# An antibody Fv against a bacterial nuclease domain

The surface this antibody covers is made of strands and loops, with hydrophobic side chains alongside several arginines and lysines. It belongs to a bacterial Phage-Barnase-EndoU-ColicinE5/D-RelE like nuclease 2 domain-containing protein. All structures and outcomes here are computed, not measured.

Target: MDTVISVDGVPIRLTEERWFHIVENLDDMAGHYDDVLETVADPDLVLPGYRGSLIAVRNYGRKRYLFAIYRQVSCDDGFVITAYFDSKINRKRAIWKKT

Starting Fv: VH: EVQLVQSGAEVKKPGASVKVSCKASGYSFDGYYMYWVRQAPGQGLEWIGEISSSDGETNFNEKFKSRATLTVDTSTSTAYLELSSLRSEDTAVYYCARPHPPSYWGQGTLVTVSS VL: DIQMTQSPSSLSASVGDRVTITCKASQNIIDYLAWFQQKPGKAPKGLIRSADELESGVPSRFSGSGSGTDFTLTISSLQPEDFATYYCQQYYSNVSTFGQGTKVEIK

Backbone model:
Amino acid sequence: MDTVISVDGVPIRLTEERWFHIVENLDDMAGHYDDVLETVADPDLVLPGYRGSLIAVRNYGRKRYLFAIYRQVSCDDGFVITAYFDSKINRKRAIWKKT
Amino acid sequence: EVQLVQSGAEVKKPGASVKVSCKASGYSFDGYYMYWVRQAPGQGLEWIGEISSSDGETNFNEKFKSRATLTVDTSTSTAYLELSSLRSEDTAVYYCARPHPPSYWGQGTLVTVSS
Amino acid sequence: DIQMTQSPSSLSASVGDRVTITCKASQNIIDYLAWFQQKPGKAPKGLIRSADELESGVPSRFSGSGSGTDFTLTISSLQPEDFATYYCQQYYSNVSTFGQGTKVEIK
Repeated sequence: MDTVISVDGVPIRLTEERWFHIVENLDDMAGHYDDVLETVADPDLVLPGYRGSLIAVRNYGRKRYLFAIYRQVSCDDGFVITAYFDSKINRKRAIWKKT
Repeated sequence: EVQLVQSGAEVKKPGASVKVSCKASGYSFDGYYMYWVRQAPGQGLEWIGEISSSDGETNFNEKFKSRATLTVDTSTSTAYLELSSLRSEDTAVYYCARPHPPSYWGQGTLVTVSS
Repeated sequence: DIQMTQSPSSLSASVGDRVTITCKASQNIIDYLAWFQQKPGKAPKGLIRSADELESGVPSRFSGSGSGTDFTLTISSLQPEDFATYYCQQYYSNVSTFGQGTKVEIK
């Protein structure tokens, strides 16, 4: 289990259980554990997600965007829900953007 | 502690402009969006628009797009709303707000437009 | 623009009552809906995001439900400090909109 700090200063955990679920359901995510952590810590955009989640988005070039969906439970705790690659950002209102 | 502190009340004549400031503290201003909302006396909340502190990107309620200007000064962590060609219908309390949860609101700025 | 219609416009209630306020969107907004409380002369205060997620420090007597176009704010046991005006807001589109408000008054 590894923890990174979100744009809001909240520690966000990526648990082995969540990572297993990600790669079990999304074959193309295998090998990208550190990329998920990097995306939460240093995104290009943060979007509002479904059910109070947040979506960190980072551009990995060649029209590959990593989406890391996470939840902030408190100012001191949060966790990654899931992650995936997509070639497009279907823009919902961004709530944070990298300077 | 996050605070949004707005400039003081203004009295303007029709046709004038007003510029309301909103100084942020207690968080890293860069990256976050700032909303502007107004409320006419006895009326509901009306969303004016938003601005990105990172690149100045804006989205507006179409009603205000031709008369409203949103700006930021990241060196002072301050957002500005300027509304031109004022009419009596623009009399309202103007709020800035950071929408990113948890939400934070400024104390409001009363702008009165009267002849 | 997405129209947000609240019902009722006002209501009278007693301390201890269960209060229900509804909000209807003119199109599907999934769960991108927030509820705010506002007392006279004060800025709005955030209560709920994502239709059913309480903001920090909000009492558990407040709850939200719904998705798509139909949303509900419930106060399970009204307290004296809950007499206020309540607004829903959609943040699904780049142009956000509020409902017209619901005033909750003491009976």

Binder residues carry H: or L: for the heavy or light chain, and target residues have no prefix. Numbering is sequential along each chain. Each step is compared with the reference, the best design so far.

## 1. What does H:H100W do?

It ranks higher and becomes the reference. The CDR-H3 histidine rests against I95, while tryptophan also reaches L54. The larger ring probably covers these hydrophobic side chains better, outweighing the loss of packing between H:E50 and R93.

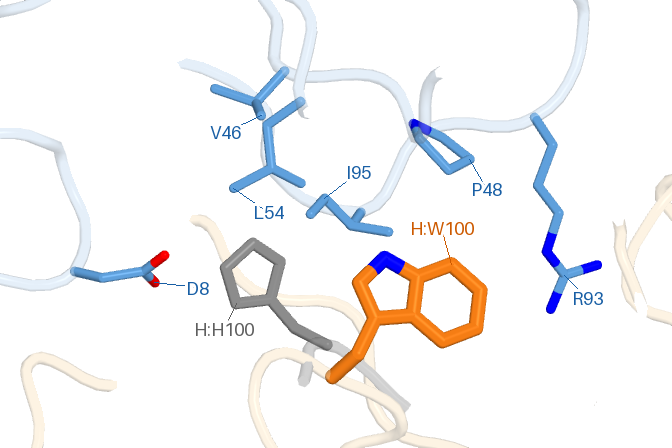
H:H100W near L54 and I95, with the old side chain gray, the new one orange and target residues blue. Here and below, any dashes link polar atoms that lie close in one sampled model; the text follows the consensus of the predictions, so the two can differ.

## 2. How do H:D55S and L:Y32N fare together?

The pair ranks far lower and is dropped. In the reference, H:D55 forms a salt bridge with K97, and L:Y32 lies against P48 and hydrogen-bonds to its backbone. The variant cannot be placed reliably, so blaming the lost charge or ring remains an inference.

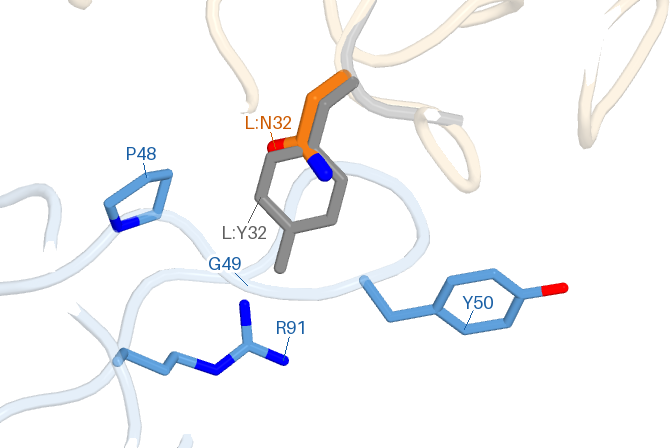
L:Y32N near P48, G49 and Y50, laid onto the earlier design's pose.

## 3. What comes of L:N94Y?

The ranking is about the same, and the reference stays. This CDR-L3 asparagine only grazes K92 and R93, and tyrosine likewise skims R91 and R93, apparently finding little to hold.

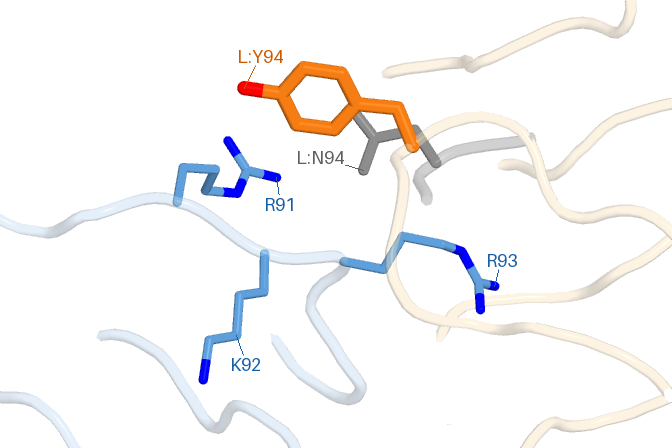
L:N94Y beside R91, K92 and R93.

## 4. What happens with L:E53Y and L:Y91W?

The design ranks higher, and both substitutions carry forward. In CDR-L2, L:Y53 gives up a salt bridge with R71 but adds packing against G52 and a hydrogen bond to the Q72 backbone. In CDR-L3, L:W91 meets P48 where tyrosine met R93, while L:Y32 loses its hydrogen bond to P48. The new packing may compensate, but neither substitution can be credited alone.

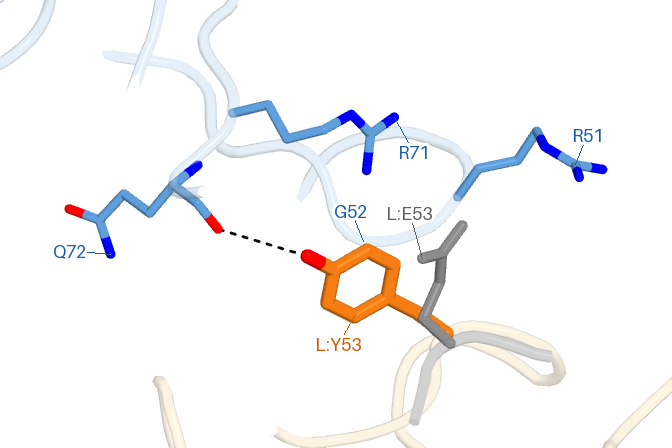
L:E53Y with R51, G52, R71 and Q72.

## 5. Where do H:G31T and H:Y33L leave the design?

It ranks far lower, so neither is kept. In the reference's CDR-H1, H:G31 bonds backbone to backbone with K97, and H:Y33 lies along A94, I95 and K97, hydrogen-bonding to the last. No dependable pose emerges for the variant. Threonine may strain the backbone, or leucine may be a poor replacement for the ring and hydroxyl.

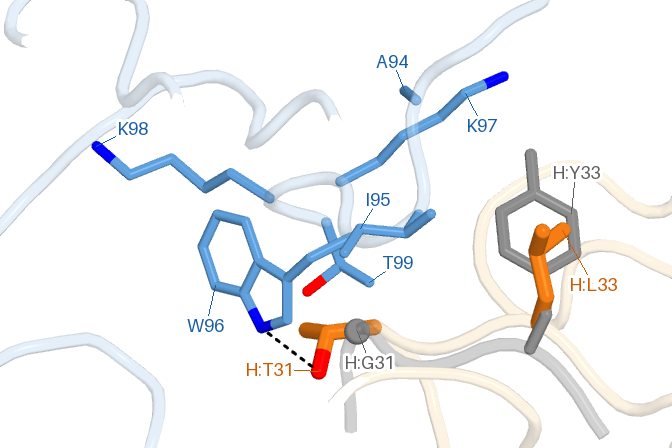
H:G31T and H:Y33L beside the target stretch from A94 to T99.

## 6. How does H:Y32R with L:Y32H compare?

This combination ranks lower and is set aside. H:R32 stays against W96 and forms a salt bridge with D8, but lacks tyrosine's hydrogen bond to the V7 backbone. L:H32 lets go of P48 and makes no lasting contact. These losses seem to outweigh both the bridge and a new bond from L:R49 to the G52 backbone.

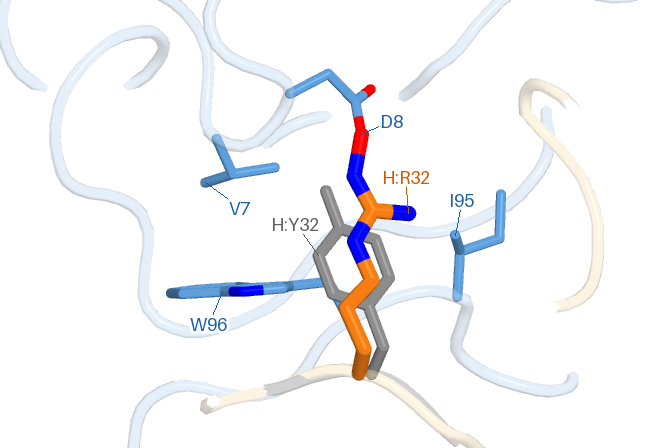
H:Y32R near V7, D8 and W96.

## 7. What follows from L:S50G and L:W91Y?

Together they rank higher, giving a new reference. L:S50 leans on R51, which glycine only brushes, and the restored L:Y91 keeps tryptophan's contact with P48. In CDR-L1, L:D31 gains packing against Y50, and L:Y32 against G49 and Y50, while L:Y53 loses R51, G52 and Q72. Smaller side chains may let CDR-L1 settle closer.

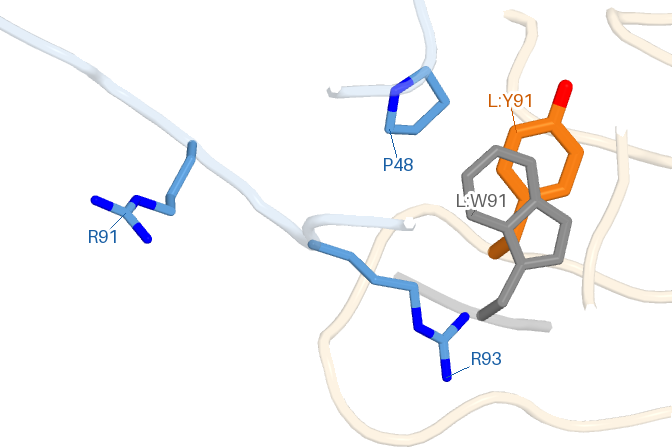
L:W91Y with P48, R91 and R93.

## 8. What is the effect of H:Y32E and L:Y91A?

The variant ranks far lower and is discarded. The substitutions remove the rings that meet W96 and P48, along with the tyrosine that hydrogen-bonds to V7 and D8. The resulting pose is uncertain, but repulsion between glutamate and D8 could compound the lost packing.

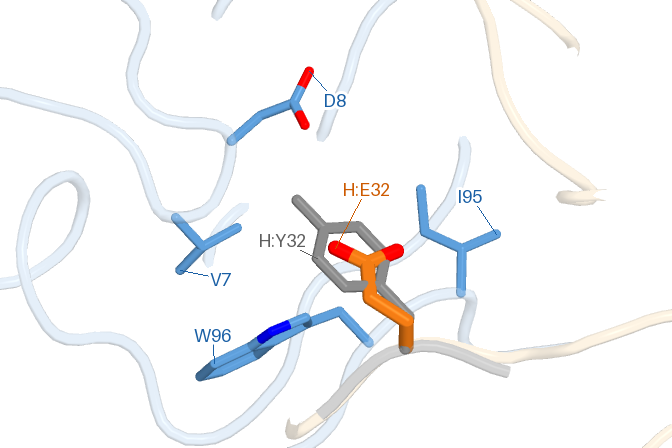
H:Y32E near V7, D8 and W96, superimposed on the earlier design's pose.

## 9. What do L:V95T and L:S96D change?

They rank higher and join the reference. Both original CDR-L3 residues hardly reach R93. The same holds for L:T95, but L:D96 forms a salt bridge with it. The heavy chain gains packing against V7, W96 and K97, while H:Y32 loses its bond to V7 and H:W100 its contact with P48. Charge pairing is a plausible cause, though aspartate is not tested alone.

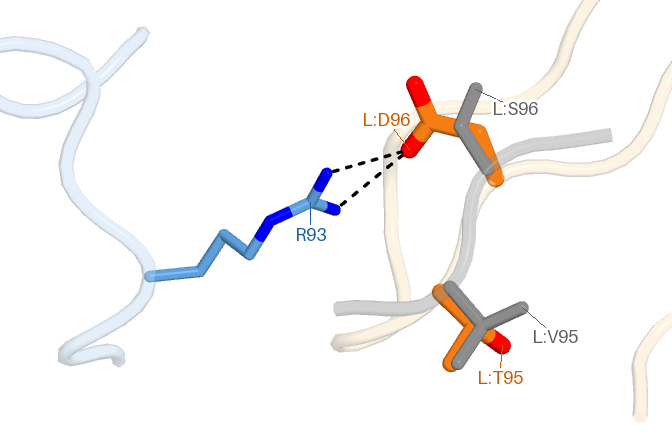
L:S96D and L:V95T beside R93.

## 10. How does the design respond to H:G31V and H:W100Y?

It ranks far lower, and the reference stands. There, H:W100 nestles among V7, D8, V46, L54, I95 and W96 and hydrogen-bonds to D8, while H:G31 pairs with the K97 backbone. The variant has no trustworthy placement. Tyrosine may fill tryptophan's space poorly, or branched valine may disturb the backbone pairing.

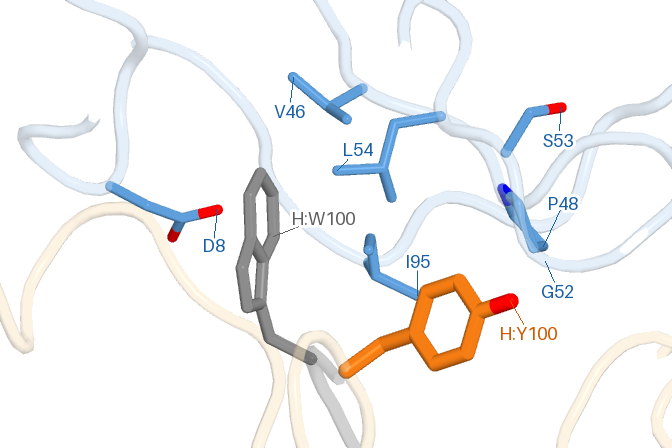
H:W100Y among D8, V46, L54 and I95.

## 11. Where does H:Y35E rank?

It ranks lower and is not kept. Tyrosine's hydrogen bond to R93 becomes a salt bridge, but H:Y33 loses packing against W96 and H:D55 against K97. With H:E50 and L:D96 already near R93, another acid may crowd in too much negative charge.

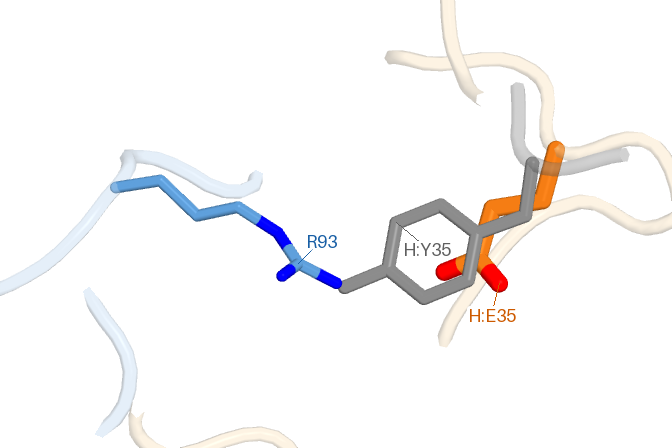
H:Y35E next to R93.

## 12. What difference does L:R49H make?

The design ranks far lower, so arginine stays. This framework arginine hydrogen-bonds to the G52 backbone, despite lying near the like-charged R71. Histidine still touches G52 but loses the bond. Although L:Y53 regains its bond to Q72, H:Y33 loses its backbone pairing with I95 and packing against W96. Arginine's reach may help seat the whole Fv.

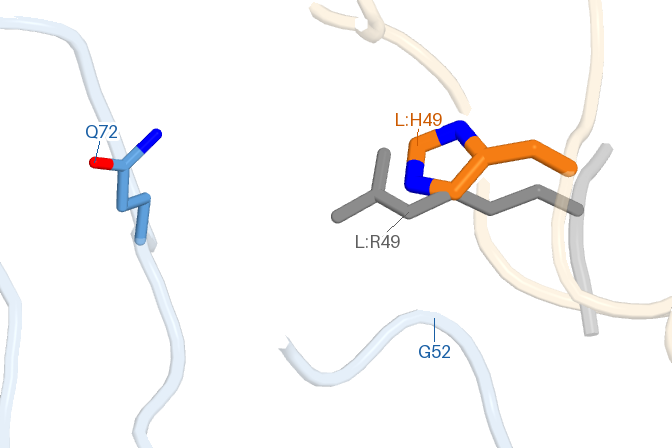
L:R49H near G52 and Q72.

## 13. What about H:Y35L with L:Y91F?

This step ranks far lower and is left behind. H:L35 touches R93 without tyrosine's hydrogen bond, and L:F91 still rests on P48. Elsewhere, H:W100 loses its contact with V7 and its bond to D8. Each substitution removes a hydroxyl, and either could be what shifts the interface.

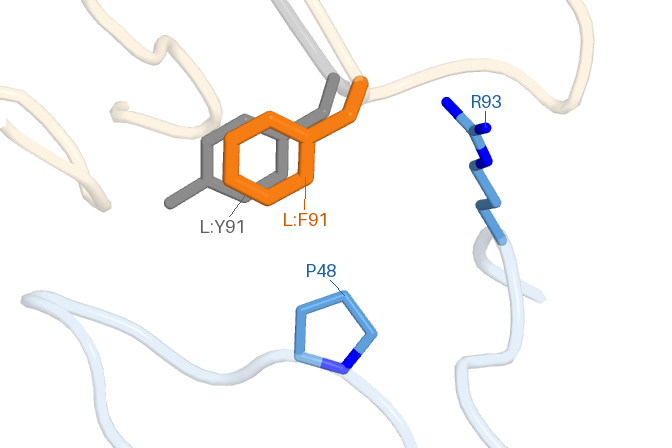
L:Y91F with P48 and R93.

## 14. How do L:R49H and L:Y53H perform as a pair?

They rank far lower, leaving the reference unchanged. L:H49 loses the bond to G52, and L:H53 only skims R51 and R71, where tyrosine lay against R71. H:W100 also loses packing against V7 and D8. Since L:R49H alone ranks far lower, the part played by L:Y53H is unclear.

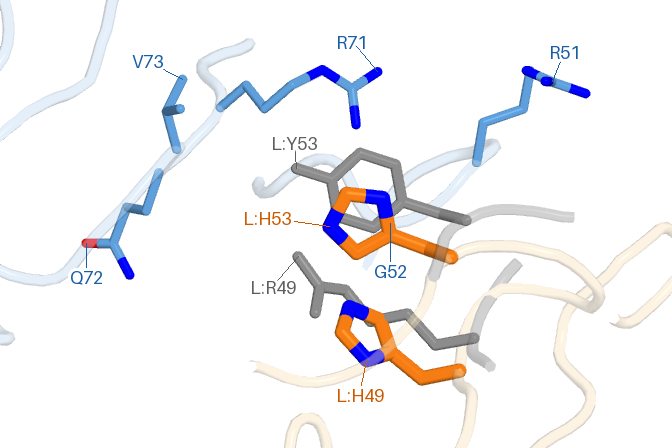
L:Y53H and L:R49H near R51, G52 and R71.

## 15. What results from H:G31S and H:W100H?

The result ranks far lower, and neither substitution is retained. H:S31 keeps the backbone pairing with K97, adding a further bond there and contact with W96. H:H100, however, leaves tryptophan's hydrophobic patch for R93 and A94, and H:Y33 comes away from I95 and W96. The new polar contacts apparently cannot replace that buried surface.

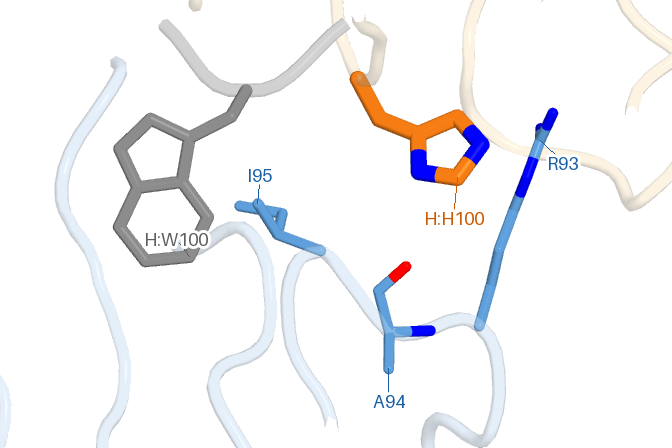
H:W100H near R93, A94 and I95, with the old binder laid onto the new pose.

## 16. How do H:Y32D and L:Y32F turn out?

The pair ranks far lower and is not adopted. In the reference, H:Y32 bonds to D8 and touches W96, while L:Y32 bonds to the P48 backbone and covers P48, G49, Y50 and R91. The variant's position is unresolved. Aspartate may repel D8, and phenylalanine has no hydroxyl to offer P48.

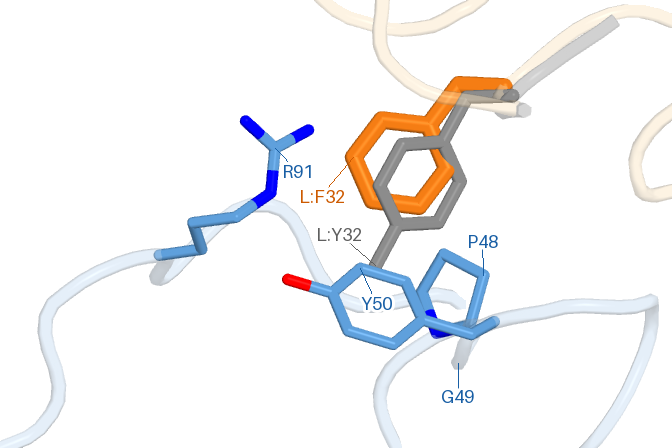
L:Y32F near P48, G49, Y50 and R91, overlaid on the earlier design's pose.

## Which design ranks highest?

The design from step 9 does, ranking far higher than the start, with a confidently predicted interface. It carries H:H100W, L:S50G, L:E53Y, L:V95T and L:S96D.

Final Fv: VH: EVQLVQSGAEVKKPGASVKVSCKASGYSFDGYYMYWVRQAPGQGLEWIGEISSSDGETNFNEKFKSRATLTVDTSTSTAYLELSSLRSEDTAVYYCARPWPPSYWGQGTLVTVSS VL: DIQMTQSPSSLSASVGDRVTITCKASQNIIDYLAWFQQKPGKAPKGLIRGADYLESGVPSRFSGSGSGTDFTLTISSLQPEDFATYYCQQYYSNTDTFGQGTKVEIK

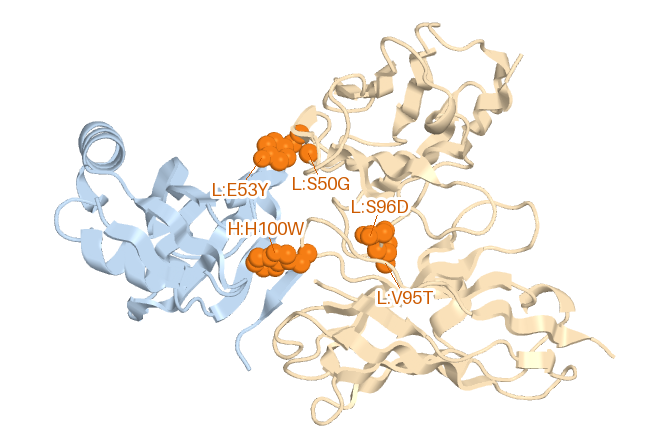
The final complex, with the target pale blue, the binder pale orange and side chains that differ from the start as orange spheres.

## What does this target want from a binder?

The predictions favor a large aromatic side chain, H:W100, on the hydrophobic patch around V46, L54 and I95. Nearby they favor tyrosines: H:Y32 at D8 and W96, H:Y33 along A94 to K97, H:Y35 at R93, and L:Y32 and L:Y91 at P48. Bonds to the target's backbone also feature, from H:G31 to K97 and from the long L:R49 to G52.

Acids meet the basic residues: H:E50 and L:D96 pair with R93, H:D55 and H:E57 with K97, and L:D52 with R51. An extra salt bridge is no guarantee, however, as H:Y35E shows.

The predictions disfavor histidine in place of L:R49. On evidence from paired substitutions, they also disfavor an acid facing D8, branched replacements for H:G31, smaller rings in place of H:W100, and stripping the rings or hydroxyls from the interface tyrosines.